Side-chain swaps in a minibinder against a Selenomonas DUF3284 protein

The target is a DUF3284 domain-containing protein from Selenomonas.

Target sequence: MDKQMVQVLSSIHFAERYEALCNQYSYNFRKRFVNYDNNHVLDIFREIGYQVKFHKRENFFQSVRKVGVYQFKYNISIKSGGVELIWYVMKNNKYYTGDIFSDLEYDLLNLKHRRSLPIFRNYEDLRGILTIAFRMYEDMTAAFLRVYREVSQEDESSVISP

Starting binder sequence: MIRFSDLSEEDQRRVRRRSRMFFGADPSGTVREIKARLLAQYDQMPEPGRQSVDRFLKLLRALEQ

The predicted pose of the binder on its target:
């Protein structure tokens, strides 16, 4: 893993927080909630303070935060019965870095196996997972900007559109 | 030659997700063709994202067999 990305993830205690999230929602896969209504899910995102777009064909929810030349993409997929969380960064409209949380944990800790996804049994569980996930997303984004801002001071002047 | 459309639903999701991240587009054609497209851009991929690109390449190699 890139040294600056290790610094980003370590500074927000990513590994501990992701493990805690998964442990808190480590329910039996047979009890997963699959008959959810997407409109109700969109309401949950709104209630926790996030406007997301549902991509129907690919079946995921996306929130985007733009800061200068950077776009931070928060992708959430729940169709599998678990909550798959992706954080990735575009720089000048091209992929720059980021991955699925389970892969980030796997790389950071040099694990043998990826951790199982957090499971939701109902809308209350989903709300709890998403609340934690979005706190992590925002902290990762803020940490990325701090770490990569320090390294990319010349790029900072180009981050502000003329 | 294994086509993207011949993959399991799970493997299609895995490949589609990565293709949208790296290419901004859905995958099409054979797994070998998708791999060739990734390799053609490999040297231009930014250092911070290299491990994620390598993971996608490893997936495509595994599915190609």
């Amino acid at each position: 893993m890139d040294k600056q990305m290790v610094q980003v993830l370590s500074s927000i205690h990513f590994a501990e927080r992701y493990e805690a999230l998964c442990n808190q929602y480590s329910y039996n896969f047979r009890k997963r909630f699959v008959n959810y209504d997407n409109n109700h899910v969109l309401d949950i995102f709104r209630e926790i303070g996030y406007q997301v777009k549902f991509h129907k064909r690919e079946n995921f929810f996306q929130s985007v935060r733009k800061v200068g030349v950077y776009q931070f993409k928060y992708n959430i997929s729940i169709k599998s019965g678990g909550v798959e969380l992706i954080w990735y960064v575009m720089k000048n409209n091209k992929y720059y870095t980021g991955d699925i949380f389970s892969d980030l944990e796997y790389d950071l800790l040099n694990l043998k196996h990826r951790r199982s996804l957090p499971i939701f049994r109902n809308y209350e569980d989903l709300r709890g997972i998403l609340t934690i996930a979005f706190r992590m997303y925002e902290d990762m984004t803020a940490a990325f900007l701090r770490v990569y801002r320090e390294v990319s001071q010349e790029d900072e002047s180009s981050v502000i559109s003329p | 030659m294994i086509r993207f459309s011949d993959l399991s639903e799970e493997d299609q999701r895995r490949v589609r997700r990565r293709s949208r991240m790296f290419f901004g587009a859905d995958p099409s054609g054979t797994v070998r063709e998708i791999k060739a497209r990734l390799l053609a851009q490999y040297d231009q991929m930014p250092e911070p994202g290299r491990q994620s690109v390598d993971r996608f390449l490893k997936l495509l190699r595994a599915l190609e067999q």

All structures and binding effects described here are computed, and only experiment could confirm them.

The first step swaps S to R at position 52, in helix 3 of the binder, and is predicted to impair binding severely. The serine hydrogen-bonds to target Y95 and D99, whereas the arginine variant cannot be placed reliably on the target. Although its charge would complement D99, arginine may be too long for this site. The starting design remains the current lead.

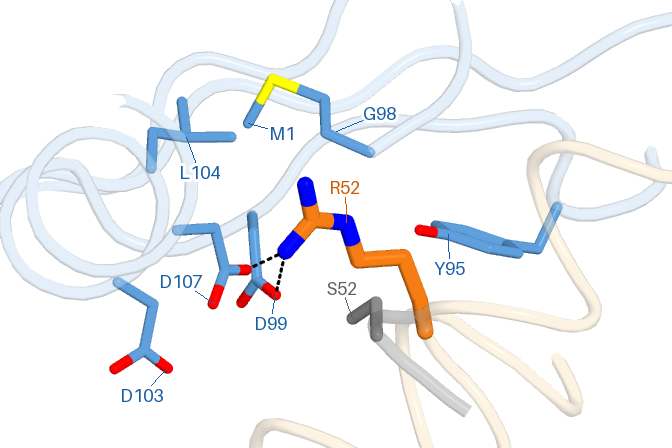
S to R at position 52 near target Y95, D99 and D103, with the old side chain gray, the new one orange and target residues blue. Only one of the repeated predictions is pictured each time, with dashes for its possible hydrogen bonds; some don't hold up in repeat predictions, and the text doesn't count them.

The next swap, S to Y at position 52, is disfavored by the calculation. The tyrosine rests against target G98, D99 and L104 but lacks the serine's hydrogen bonds, and binder Q51 loses its hold on target D107. The added bulk apparently costs more in polar contacts than it returns in packing.

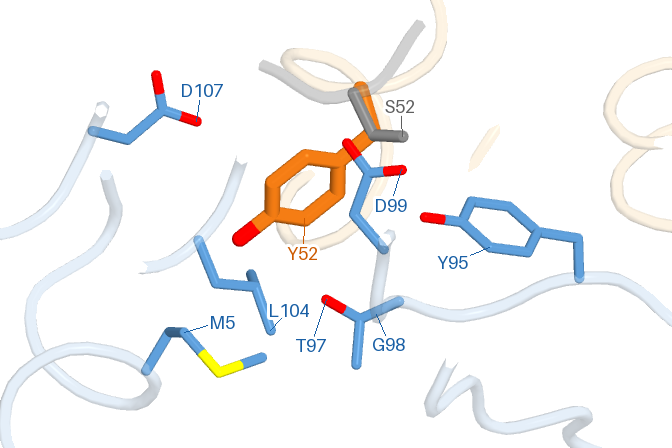
S to Y at position 52, with target Y95, G98, D99 and L104.

Swapping F to I at position 22, in helix 1, is predicted to improve binding. Both side chains lie against target Y95. With isoleucine, the neighboring binder M21 also reaches target D99, although binder D26 loses a salt bridge to target R57. The smaller, branched side chain may let the helix settle more closely. This variant becomes the current lead.

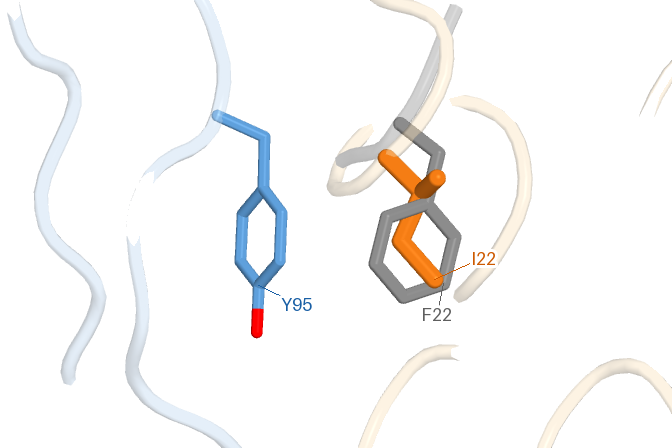
F to I at position 22, beside target Y95.

R to Y at position 18, also in helix 1, is disfavored by the calculation. The arginine forms salt bridges with target D99 and D103, while the tyrosine offers only a hydrogen bond to D103. A neutral hydroxyl is probably a poor substitute for a positive charge beside these carboxylates.

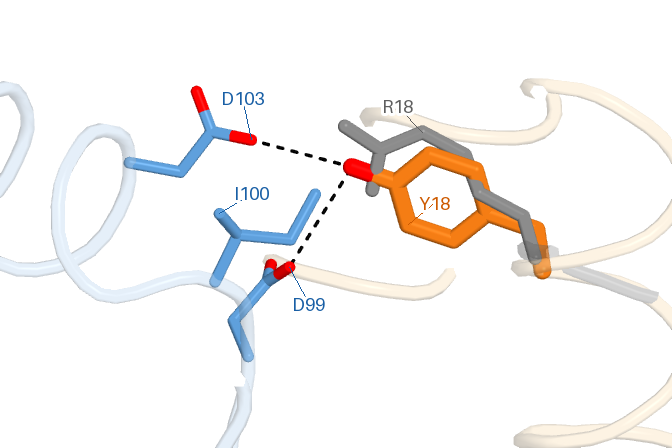
R to Y at position 18, with target D99, I100 and D103.

The following step, V to A at position 53 in helix 3, is predicted to impair binding. The valine only grazes target Y95 and the alanine makes no lasting contact, while binder M45 and S52 now lean on that ring. These contacts do little to explain the loss; valine may help support the binder's own fold.

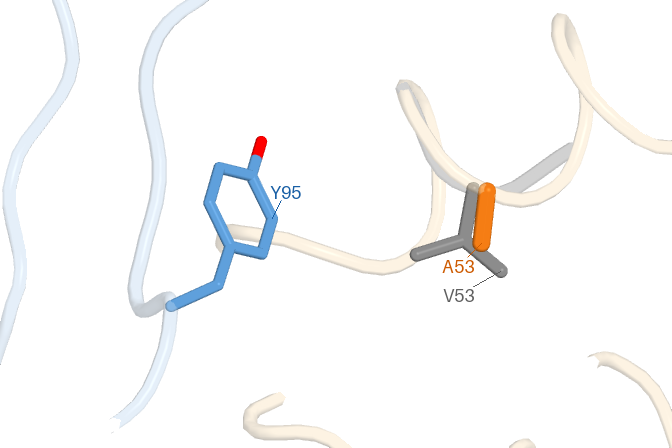
V to A at position 53, near target Y95.

The calculation strongly disfavors P to R at position 46, in the loop before helix 3. The proline ring sits against target Y96, but the arginine finds no consistent partner, and binder P48 loses its backbone hydrogen bond to target T97. Proline likely provides both a nonpolar surface and a loop shape suited to this target strand.

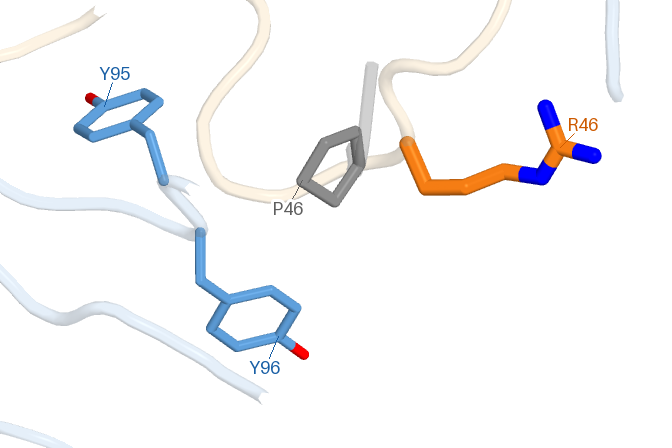
P to R at position 46, with target Y95 and Y96.

With M to E at position 21, in helix 1, predicted binding is greatly impaired. The methionine nestles against target Y88, Y95 and D99, and the glutamate variant has no dependable modelled placement. A carboxylate would be expected to fit poorly among aromatic rings and beside another acid.

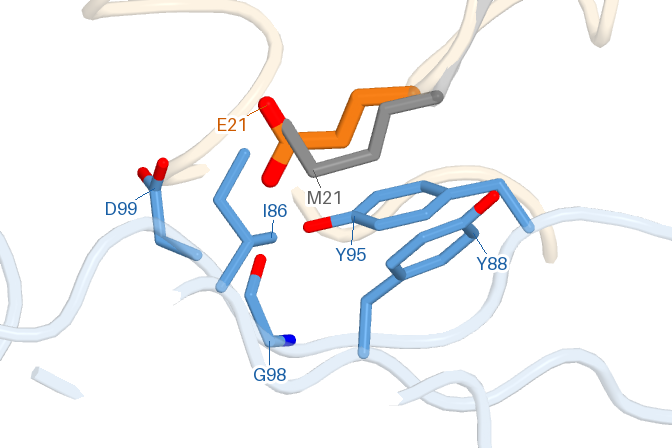
M to E at position 21, laid onto the earlier design's pose, with target Y88, Y95 and D99.

M to Q at position 21 is also strongly disfavored by the calculation. Glutamine still touches target Y88 and Y95 but no longer D99. Binder R17 loses packing against target E84 and I100, and binder R16 and R20 come near the like charge of target R57. Since neutral and charged polar replacements both fare badly, the site seems to need methionine's hydrophobic character.

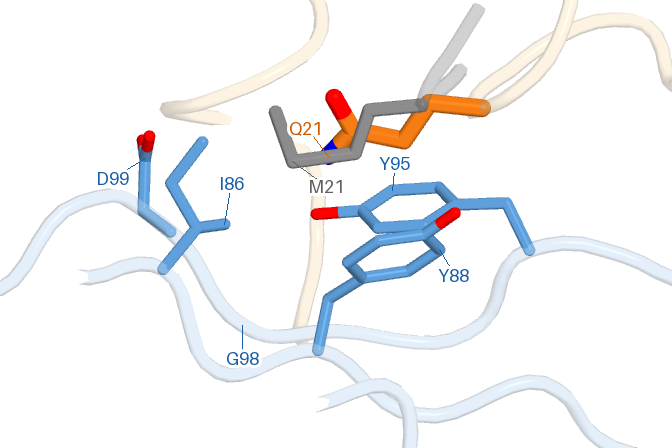
M to Q at position 21, with target Y88, Y95 and D99.

The swap of R to M at position 17, in helix 1, is favored by the calculation. The arginine has a salt bridge to target E84 and lies along E84 and I100. Methionine gives up the ionic pair and contacts target I86 and I100, which suggests that covering these isoleucines with a nonpolar chain is worth more. The current lead now carries M17 and I22.

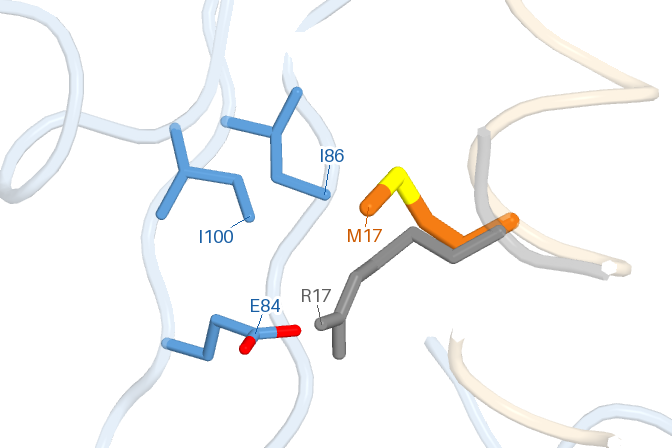
R to M at position 17, with target E84, I86 and I100.

G to A at position 49, in helix 3, is predicted to impair binding severely. Alanine keeps the glycine's backbone hydrogen bond to target Y96 and adds contact with Y95 and Y96. However, the backbone bond from binder P48 to target T97 disappears, as does the salt bridge from binder R20 to target E58. A small shift in how the binder sits may be responsible.

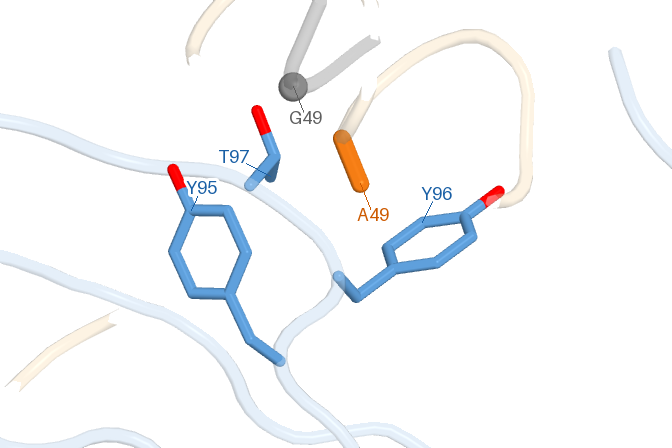
G to A at position 49, with target Y95, Y96 and T97.

R to S at position 18 is heavily disfavored by the calculation. The arginine's salt bridges to target D99 and D103 are beyond a short, neutral serine, and the model finds no convincing bound arrangement. Serine fares worse than tyrosine did, perhaps because tyrosine could still reach D103.

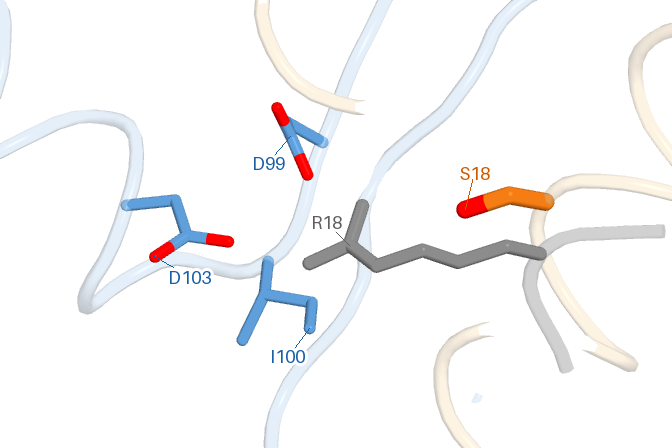
R to S at position 18, with target D99, I100 and D103.

Swapping E to P at position 9, early in helix 1, leaves predicted binding essentially unchanged. Neither residue engages the target, although binder R16 gains a contact with target E58. Proline is often tolerated in the first turn of a helix, which may apply here. The current lead keeps E9.

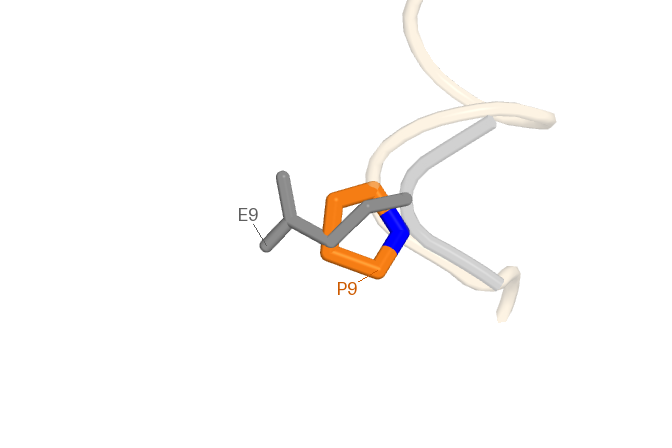
E to P at position 9, with no target residue close enough to be drawn.

The calculation is indifferent to G to S at position 49. Serine preserves the backbone hydrogen bond to target Y96, touches Y95 and adds a side-chain hydrogen bond to the Y96 backbone. Binder P48 stays bonded to target T97. Size alone therefore cannot explain the alanine result, and the hydroxyl may compensate for the room a side chain takes. The current lead keeps G49.

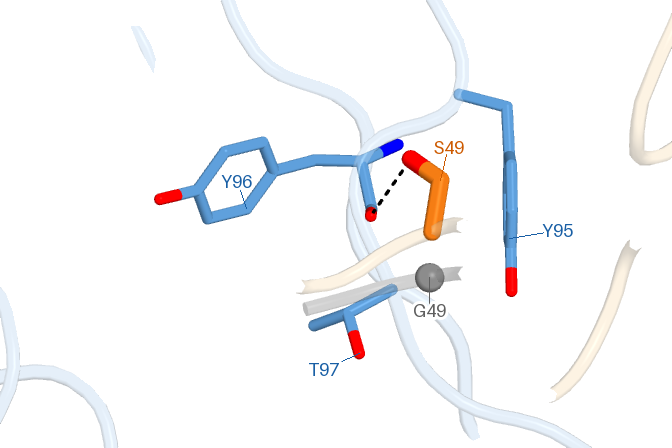
G to S at position 49, with target Y95, Y96 and T97.

For R to D at position 18, the prediction is a large impairment of binding. The arginine's partners, target D99 and D103, would now face a negative charge, and the variant's placement is uncertain. Together with the tyrosine and serine results, this points to a need for a long, positive side chain.

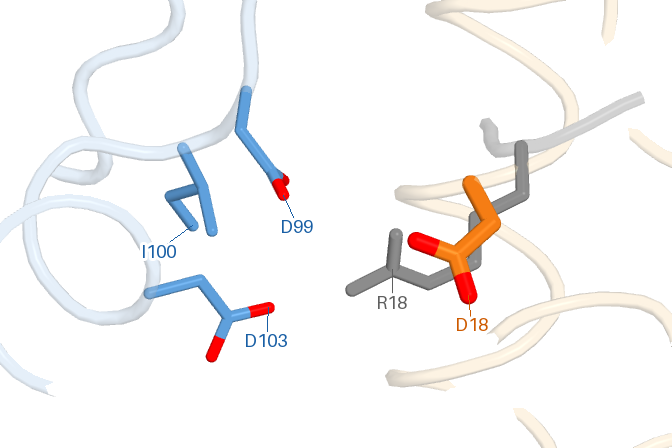
R to D at position 18, with target D99, I100 and D103.

S to D at position 52 is strongly disfavored by the calculation. Where serine hydrogen-bonds to target Y95 and D99, aspartate would set one acid against another, and no reliable complex emerges. The arginine, tyrosine and aspartate results all suggest a site suited to a small, neutral hydroxyl.

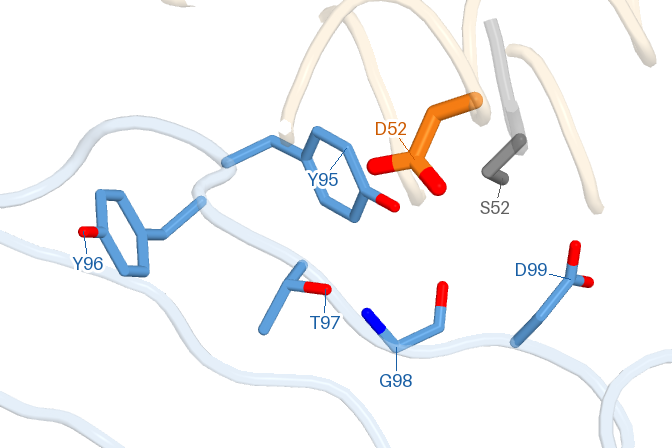
S to D at position 52, laid onto the earlier design's pose, with target Y95, G98 and D99.

The next step, R to K at position 55 in helix 3, is predicted to impair binding sharply. Arginine forms salt bridges with target D99, D103 and D107, despite lying near target R114. Lysine keeps those to D99 and D107 and still touches D103, but no longer pairs with its charge. The broad guanidinium group probably spans this acidic cluster in a way that an amine cannot.

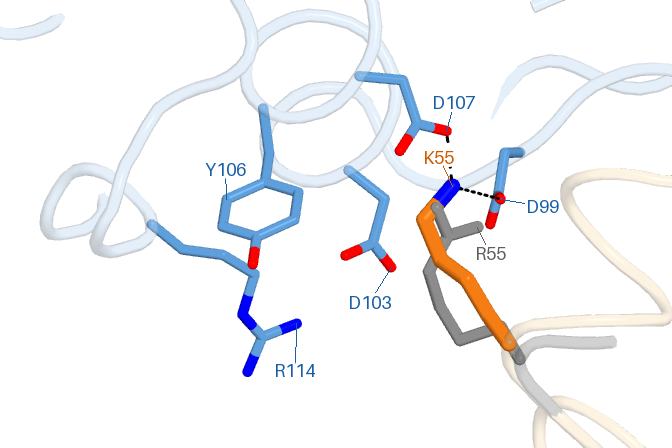
R to K at position 55, with target D99, D103, D107 and R114.

P to G at position 46 is disfavored by the calculation, and by a wide margin. Glycine loses the proline's contact with target Y96, while binder Q51 and R55 lose packing against target D107 and D103, respectively. As with arginine here, removing the ring seems to unsettle neighboring parts of the interface.

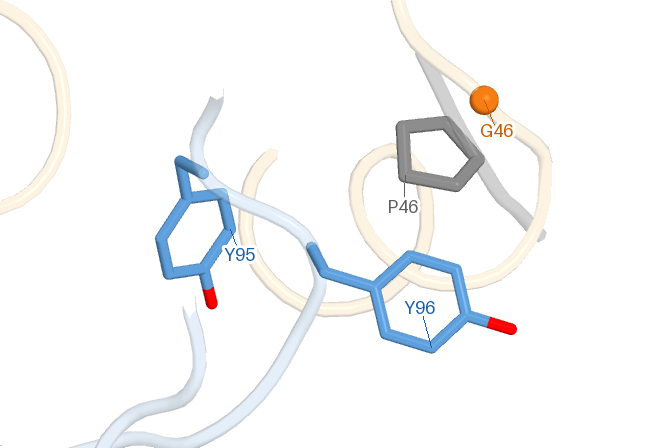
P to G at position 46, with target Y95 and Y96.

Swapping D to P at position 26, in the loop after helix 1, is predicted to improve binding. In the current lead, the aspartate is modelled with a salt bridge to target R57 but also lies close to the negative E58. Proline instead rests against E58, as binder R16 now does too. Relief of charge repulsion, and possibly a stiffer loop, may outweigh the lost salt bridge. P26 joins M17 and I22 in the current lead.

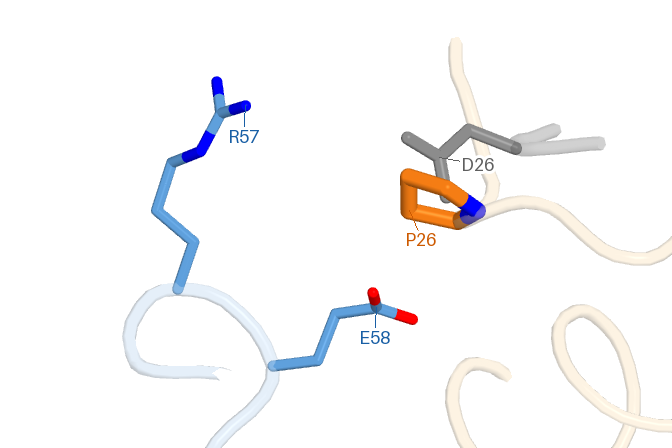
D to P at position 26, with target R57 and E58.

R to D at position 20, in helix 1, is disfavored by the calculation. Both residues touch target F60, but only arginine forms a salt bridge with E58. Losing this pair and bringing an acid toward E58 plausibly account for the decline, and R20 is retained.

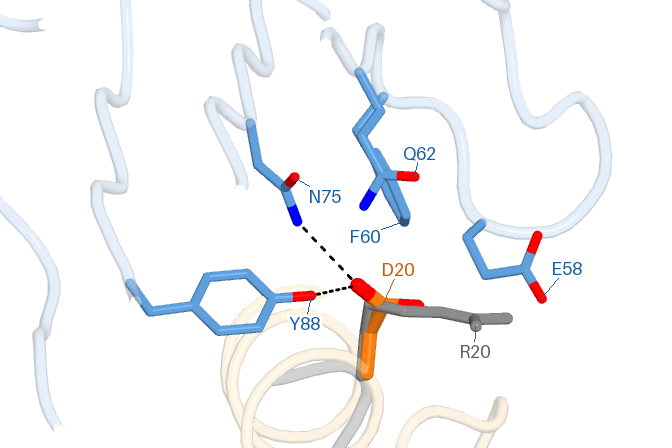
R to D at position 20, with target E58 and F60.

The best design overall combines F to I at position 22, R to M at position 17 and D to P at position 26. It is predicted to bind far better than the starting design, with a confidently modelled interface.

Final binder sequence: MIRFSDLSEEDQRRVRMRSRMIFGAPPSGTVREIKARLLAQYDQMPEPGRQSVDRFLKLLRALEQ

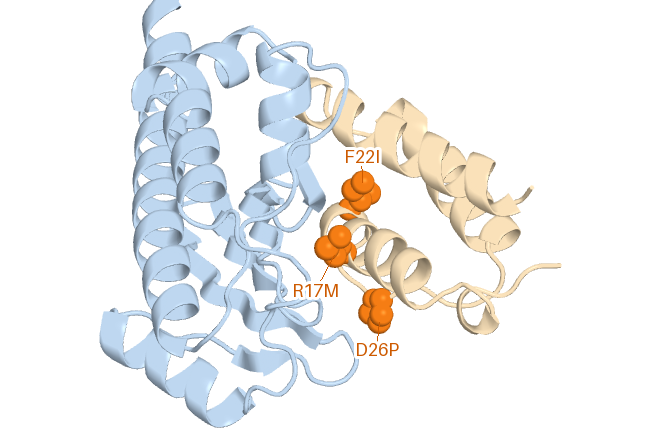
The whole final complex, with the target pale blue, the binder pale orange and the side chains that differ from the start as orange spheres.

Against this target, the predictions favor arginines at binder positions 18 and 55, facing the acidic patch of target D99, D103 and D107, and a small, neutral serine at 52 bonding to target Y95 and D99. They also favor nonpolar side chains along helix 1: methionine at 17 near target I86, methionine at 21 against target Y88 and Y95, and isoleucine at 22 against Y95. The target strand carrying Y96 and T97 is best met by proline at binder position 46 and backbone hydrogen bonds from 48 and 49, with glycine or serine at 49. Near target E58, arginine at binder position 20 and proline at 26 are preferred. The calculation argues against acids at binder positions 18, 20, 21, 26 and 52, a polar side chain at 21, bulk at 52, alanine at 49 or 53, and lysine in place of arginine at 55.